Q: A glutamine sits between a patch of leucines and a row of acidic side chains on the target, an RNA polymerase sigma-70 region 2 domain-containing protein from Actinomycetes.

The target sequence, possibly just one domain, is MRTDAEIEGLLRELAPQVLGALVRRSGDFEGSEDAVQEALLAAARHWPREGLPDNPRGRLIQTATRKMTDQIRSEIARRRREEVAARQEPPSTDVPDSDDTLLLDGVSQPE

The starting minibinder, 86 residues long, is PPPPPSGKFDVEYAKELLRILKRAVKEGDDERGIEIVRQIFEYITEDASLLEALIVQLIARRITRGRPKVRKAYHAYKARFLLSLQ

The predicted pose of the binder on its target:
């Protein structure tokens, strides 16, 4: 069974390769960075428990591609809310920033 | 405040850097926001596990997205971070 450190090492090795693949397909460097970041996070959380997939690189590319599609959809929705906010108040502004730092408490702390 | 001794990720220090970043963004202080982003990436590159680093980056992305200059610096440092992982 792979340790958390071994999986982290693999993810560090694959990250530039996955980023390059997404940038080549989309031409969007910032969006590709965000998608790869989210795919790496998902892998870092789940692969220690669920085991390494048969094709880790391919799995990361697949996951990042899906995240990028979701980011595009989310960005379109955000822009429309900003346009609506110039005319009326959007309901989605209630996402609290303070919940973000609790993510660090929910990650396994080395002890 | 100075960073804690290296070799162990300090969650409270990371939270403090993120809080300072939030304040810089709320105040419209792009120069300070850019500097704090730099400090965050320096810290997570040297002292954080990959999971910890990715969480901090996710939070920083959300904080900086509304300030174009700070967001640009965030993405420049994130690119450097991702490319340095090899």
């Amino acid at each position: 069974m792979r340790t958390d450190a071994e999986i982290e090492g693999l993810l560090r090795e694959l990250a530039p390769q996955v980023l390059g693949a997404l940038v080549r397909r989309s031409g969007d460097f910032e969006g590709s960075e965000d998608a790869v970041q989210e795919a790496l996070l998902a892998a870092a959380r789940h692969w220690p428990r669920e085991g390494l997939p048969d094709n880790p690189r391919g799995r990361l590319i697949q996951t990042a591609t899906r995240k990028m599609t979701d980011q595009i959809r989310s960005e379109i929705a955000r822009r429309r809310r900003e346009e609506v906010a110039a005319r009326q108040e959007p309901p989605s502004t209630d996402v609290p920033d303070s919940d973000d730092t609790l993510l660090l408490d929910g990650v396994s702390q080395p002890e | 405040p100075p960073p804690p001794p290296s070799g162990k990720f300090d969650v409270e220090y990371a939270k403090e850097l993120l809080r300072i970043l939030k304040r810089a963004v709320k105040e419209g202080d792009d120069e300070r926001g850019i500097e704090i982003v730099r400090q965050i990436f320096e810290y997570i590159t040297e002292d954080a596990s990959l999971l910890e680093a990715l969480i901090v980056q996710l939070i920083a992305r959300r904080i900086t997205r509304g300030r174009p200059k700070v967001r640009k610096a965030y993405h420049a440092y994130k690119a450097r971070f991702l490319l340095s992982l090899q």

How do the two meet?

A: Mainly through the binder's third and fourth helices, which lie around that glutamine, target Q37, with further contacts from the first helix. All structures and outcomes here are computed predictions, and real binding may differ.

Q: Binder L54, in the third helix, rests against target Q37, L40 and L41, and its backbone hydrogen-bonds to Q37. What does L54→F do?

A: It ranks far worse than the start. Phenylalanine touches the same three residues, but the backbone bond disappears, as does one between binder H75 and target E33. The ring is probably too bulky to let the helix sit as before.

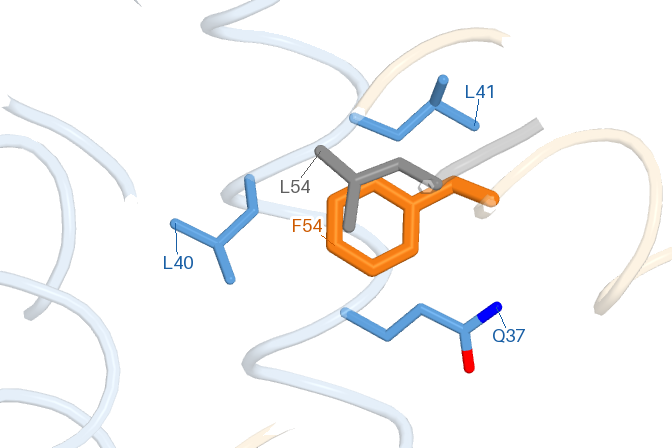
Binder L54→F, with the old side chain gray, the new one orange, and target Q37, L40 and L41 blue. Here and below, any dashes link polar atoms that lie close in one sampled model; some don't hold up in repeat predictions, and the text doesn't count them.

Q: In the fourth helix, binder L82 lies against target L19 and E33. How about L82→H?

A: That change is expected to hurt. Histidine keeps only E33, while binder L83 leaves target L19 and binder H75 loses its hydrogen bond. A polar ring seems a poor partner for the target's leucine.

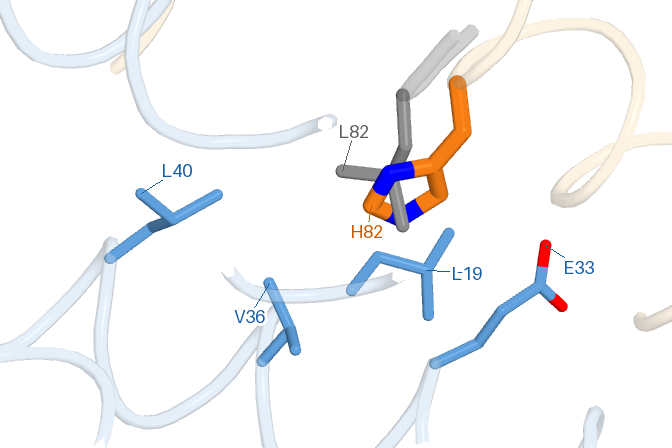
Binder L82→H beside target L19, E33, V36 and L40.

Q: Binder I59, in the third helix, touches target D100 and L104. What happens with I59→R?

A: It is predicted to be neutral, so isoleucine stays. Arginine contacts target D100 and L103 and hydrogen-bonds to the D100 backbone, but binder R62 loses its salt bridge to D100. The gain and loss may cancel.

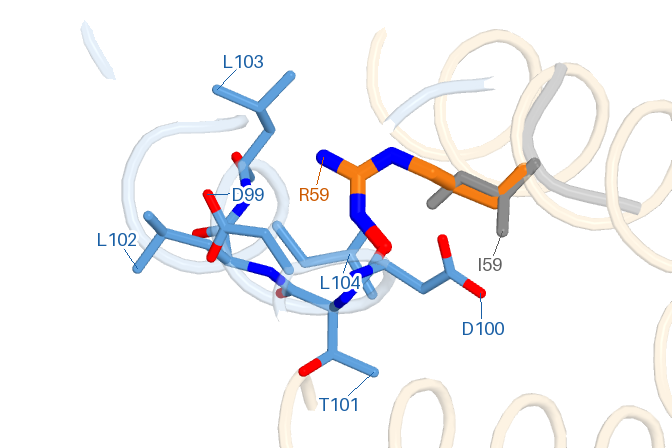
Binder I59→R beside the target stretch from D99 to L104.

Q: Binder S49, in a loop, only grazes target E8 and R12. And S49→H?

A: The mutant ranks about level with the start and is not kept. Histidine brushes the same pair just as lightly, which suggests the position contributes little.

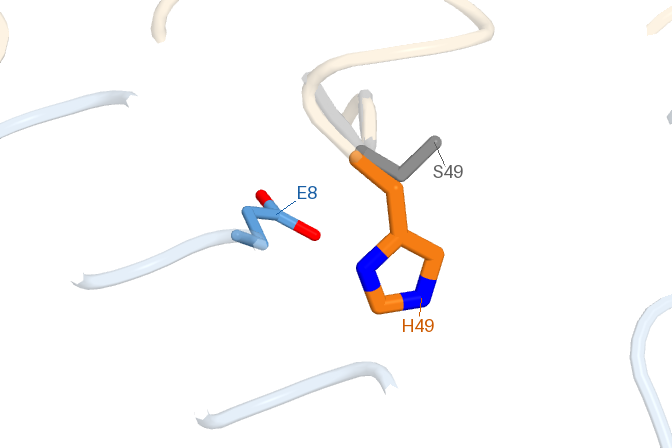
Binder S49→H near target E8.

Q: What about L54→E, replacing the binder leucine that sits on target Q37, L40 and L41?

A: It is strongly disfavored by the calculation. The binder can no longer be placed reliably, so there are no new contacts to describe. Pressing a charge against two leucines would likely strip away its water without offering a partner in return.

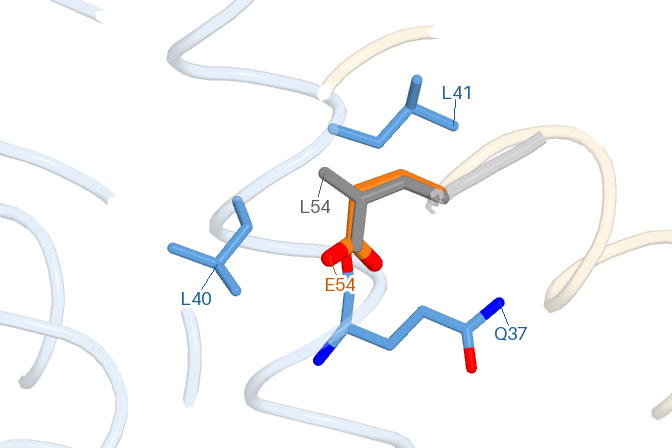
Binder L54→E with target Q37, L40 and L41.

Q: How does L82→A fare, given that binder leucine's contacts with target L19 and E33?

A: It is inferior to the start by the score. Alanine makes no consistent contact, and binder L83 and H75 again lose their links to target L19 and E33, although binder R61 gains packing against target E38. Taken with histidine, this suggests the position needs both reach and a nonpolar surface.

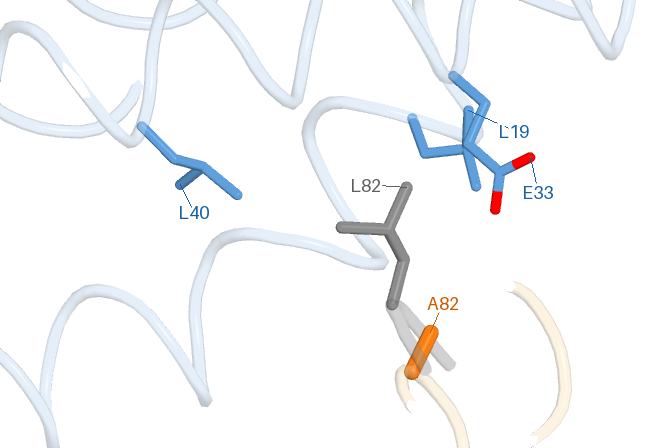
Binder L82→A with target L19, E33 and L40.

Q: And L54→Q, where the binder leucine meets target Q37, L40 and L41?

A: It is predicted to be highly deleterious, and the start remains the running best. Again no dependable arrangement of the complex emerges. Glutamine is uncharged, so charge cannot be the whole problem: the spot appears to need a nonpolar side chain of about leucine's size and shape.

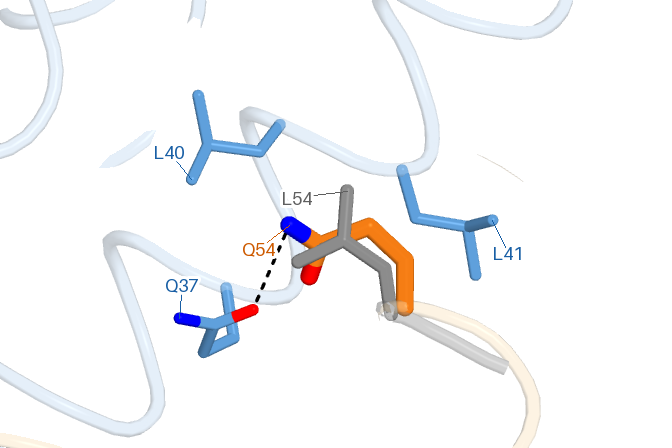
Binder L54→Q next to target Q37, L40 and L41.

Q: Binder I55, in the third helix, packs against target L41, L103, L104 and V107. What comes of I55→E?

A: This mutant ranks better and becomes the running best. Glutamate still touches target L41 and V107 and adds a salt bridge to target R45. Elsewhere binder K78 gains packing against target Q37, while binder L51 loses target V107 and binder R62 loses its bridge. The likely advantage is that glutamate's carbons cover some nonpolar surface while its tip reaches a positive charge.

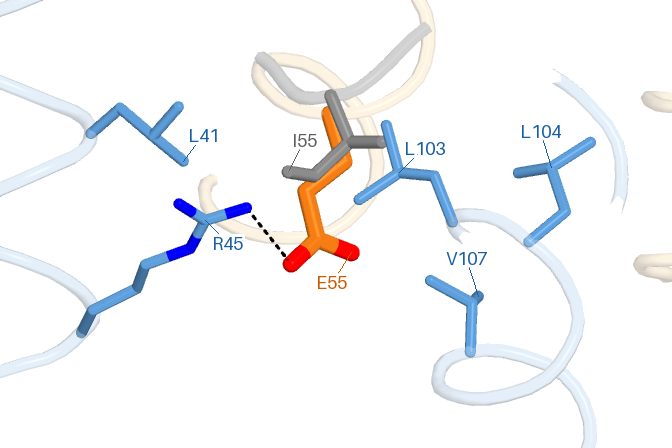
Binder I55→E among target L41, R45, L103, L104 and V107.

Q: With E55 in place, neighboring binder V56 just brushes target L104. What does V56→M do?

A: It is expected to make little difference and is left out. Methionine finds no steady partner, so its extra length probably goes unused. Contacts from binder K22 to target D97 and from binder I59 to target D100 drop out at no evident cost.

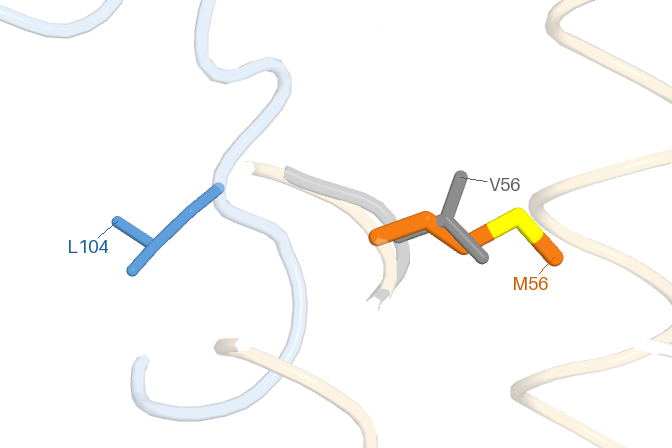
Binder V56→M near target L104.

Q: Binder H75, in the fourth helix, touches target E30 and hydrogen-bonds to E33. What about H75→L?

A: The calculation has no real preference, and histidine stays. Leucine keeps the E30 contact without the hydrogen bond, which suggests that bond is dispensable. Binder R71 also moves its salt bridge from target E30 to D34, and binder L54 stops packing against target Q37.

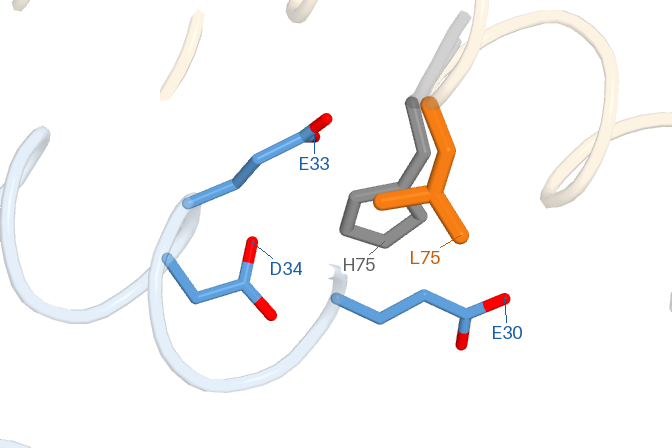
Binder H75→L facing target E30, E33 and D34.

Q: In the first helix, binder K15 touches target L104 and forms a salt bridge with D105. How does K15→Y compare?

A: It ranks about the same as the running best and is not adopted. Tyrosine trades both contacts for one with target S108, and binder K22 and I59 lose target D97 and D100, respectively. The lysine's bridge appears to matter little.

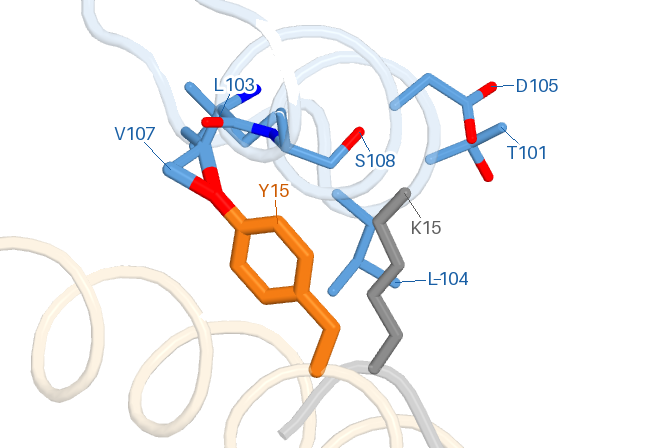
Binder K15→Y near target T101, L104, D105 and S108.

Q: And K15→R, replacing the same binder lysine beside target L104 and D105?

A: This too is predicted to be neutral, so lysine remains. Arginine keeps the charge but holds no steady contact. Binder K22 loses target D97, and binder I59 loses target D100 and L104. The contacts do not explain why these losses cost so little.

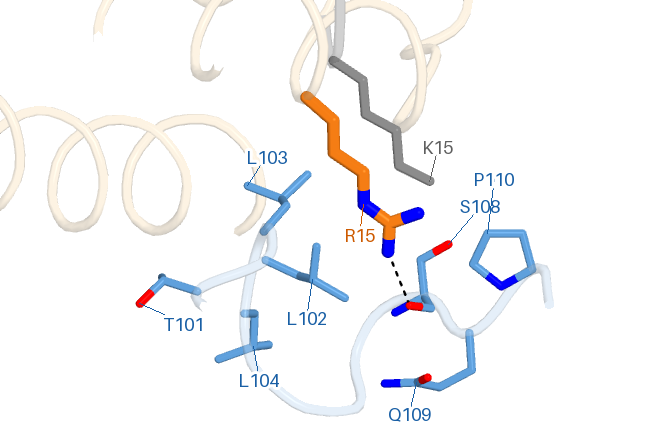
Binder K15→R near target T101, L104, S108 and Q109.

Q: Binder E55 lies on target L41 and V107 and pairs with R45. What happens with E55→W?

A: The change is disfavored by the calculation, and glutamate is retained. Tryptophan spreads over target L41, R45, L103 and V107, and binder L51 regains V107, but the salt bridge goes, as does binder K22's contact with target D97. Since isoleucine also trails glutamate, pairing with R45 seems worth more here than extra nonpolar surface.

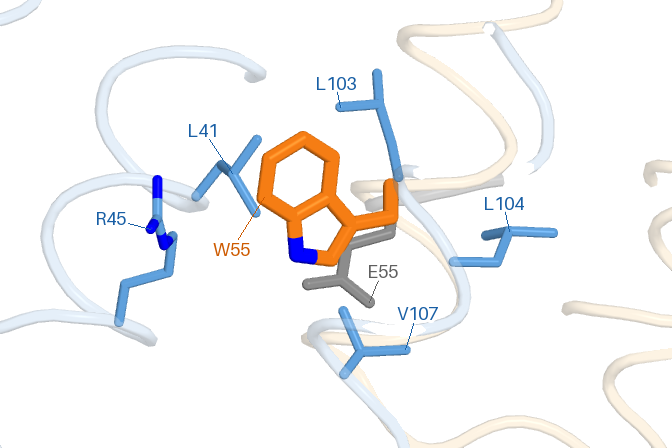
Binder E55→W among target L41, R45, L103, L104 and V107.

Q: Binder K78, in the fourth helix, touches target E33, D34 and Q37, with a salt bridge to D34 and a hydrogen bond to Q37. What does K78→L do?

A: It is far superior by the score and joins E55 in the running best. Leucine rests on target E33 and Q37 without either polar bond. Around it, binder L58 now packs against Q37, binder R61 hydrogen-bonds to the backbone of target D34, and binder H75 also bonds to D34. A compact nonpolar side chain may let both helices settle more snugly, leaving its neighbors to satisfy the polar groups.

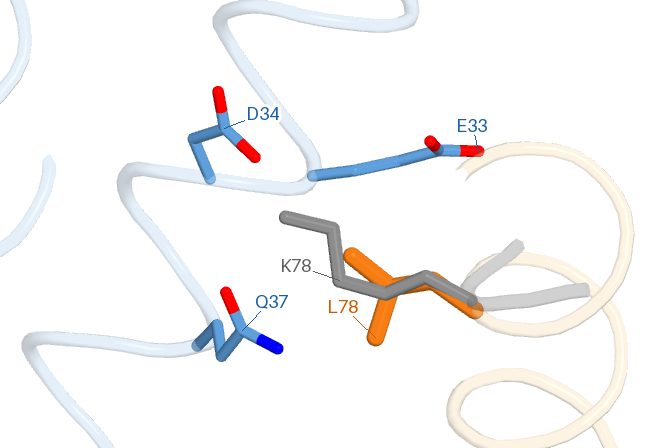
Binder K78→L facing target E33, D34 and Q37.

Q: Binder H75 now touches target E30, E33 and D34 and hydrogen-bonds to D34. How about H75→R?

A: It is expected neither to help nor to hurt, and is not carried forward. Arginine forms salt bridges with all three acids and a hydrogen bond to the E30 backbone. Perhaps the cost of dehydrating those charges and fixing a flexible side chain offsets the gain.

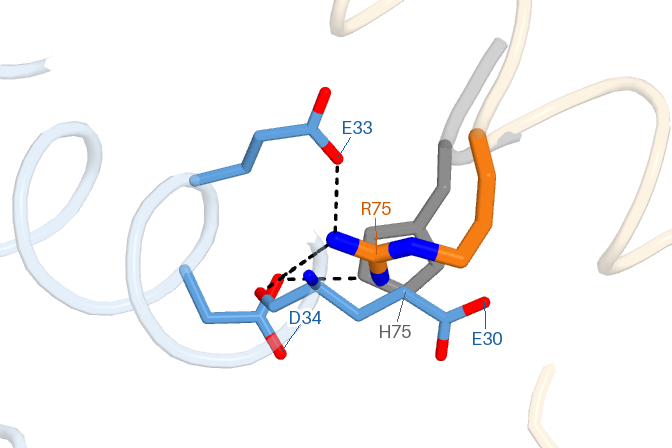
Binder H75→R with target E30, E33 and D34.

Q: Binder L51, in the third helix, touches target A44, and its backbone hydrogen-bonds to target E8. And L51→R?

A: The mutant ranks alongside the running best, so leucine stays. Arginine keeps both contacts and also lies against target R45, where repulsion may cancel the added packing. Elsewhere binder E12 nears the like-charged target D105, and the backbone of binder A79 bonds to target E33.

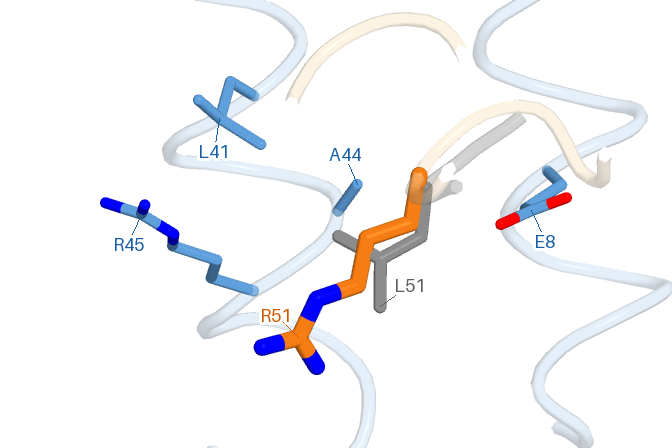
Binder L51→R near target E8, L41, A44 and R45.

Q: Which design is best overall?

A: The one carrying I55→E + K78→L, which ranks far better than the start and has a confidently predicted interface.

Its sequence is PPPPPSGKFDVEYAKELLRILKRAVKEGDDERGIEIVRQIFEYITEDASLLEALEVQLIARRITRGRPKVRKAYHAYLARFLLSLQ

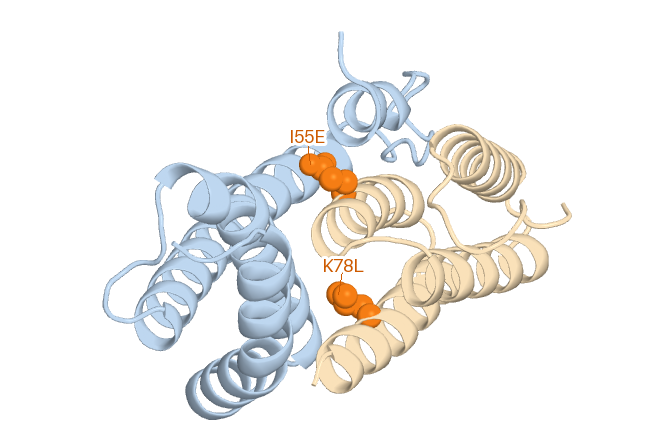
The whole final complex, with the target pale blue, the binder pale orange, and the side chains from I55→E + K78→L as orange spheres.

Q: What does this target want from a binder?

A: The predictions favor leucine at three binder positions: L54 against target Q37, L40 and L41, L78 against target E33 and Q37, and L82 against target L19, E33 and V36. At the edge of the nonpolar patch they favor binder E55, whose charge pairs with target R45. Binder R61, R62 and R71 meet target acids in the model, though no mutant tests them directly.

They disfavor an aromatic, polar or charged replacement at binder position 54, a small or polar one at 82, tryptophan at 55 and lysine at 78. Binder positions 15, 49, 51, 56, 59 and 75 tolerate the changes tried without gaining from them. Acidic as the site is, no added arginine improves the ranking, so the predictions favor well-fitted leucines and one well-placed glutamate over more positive charge.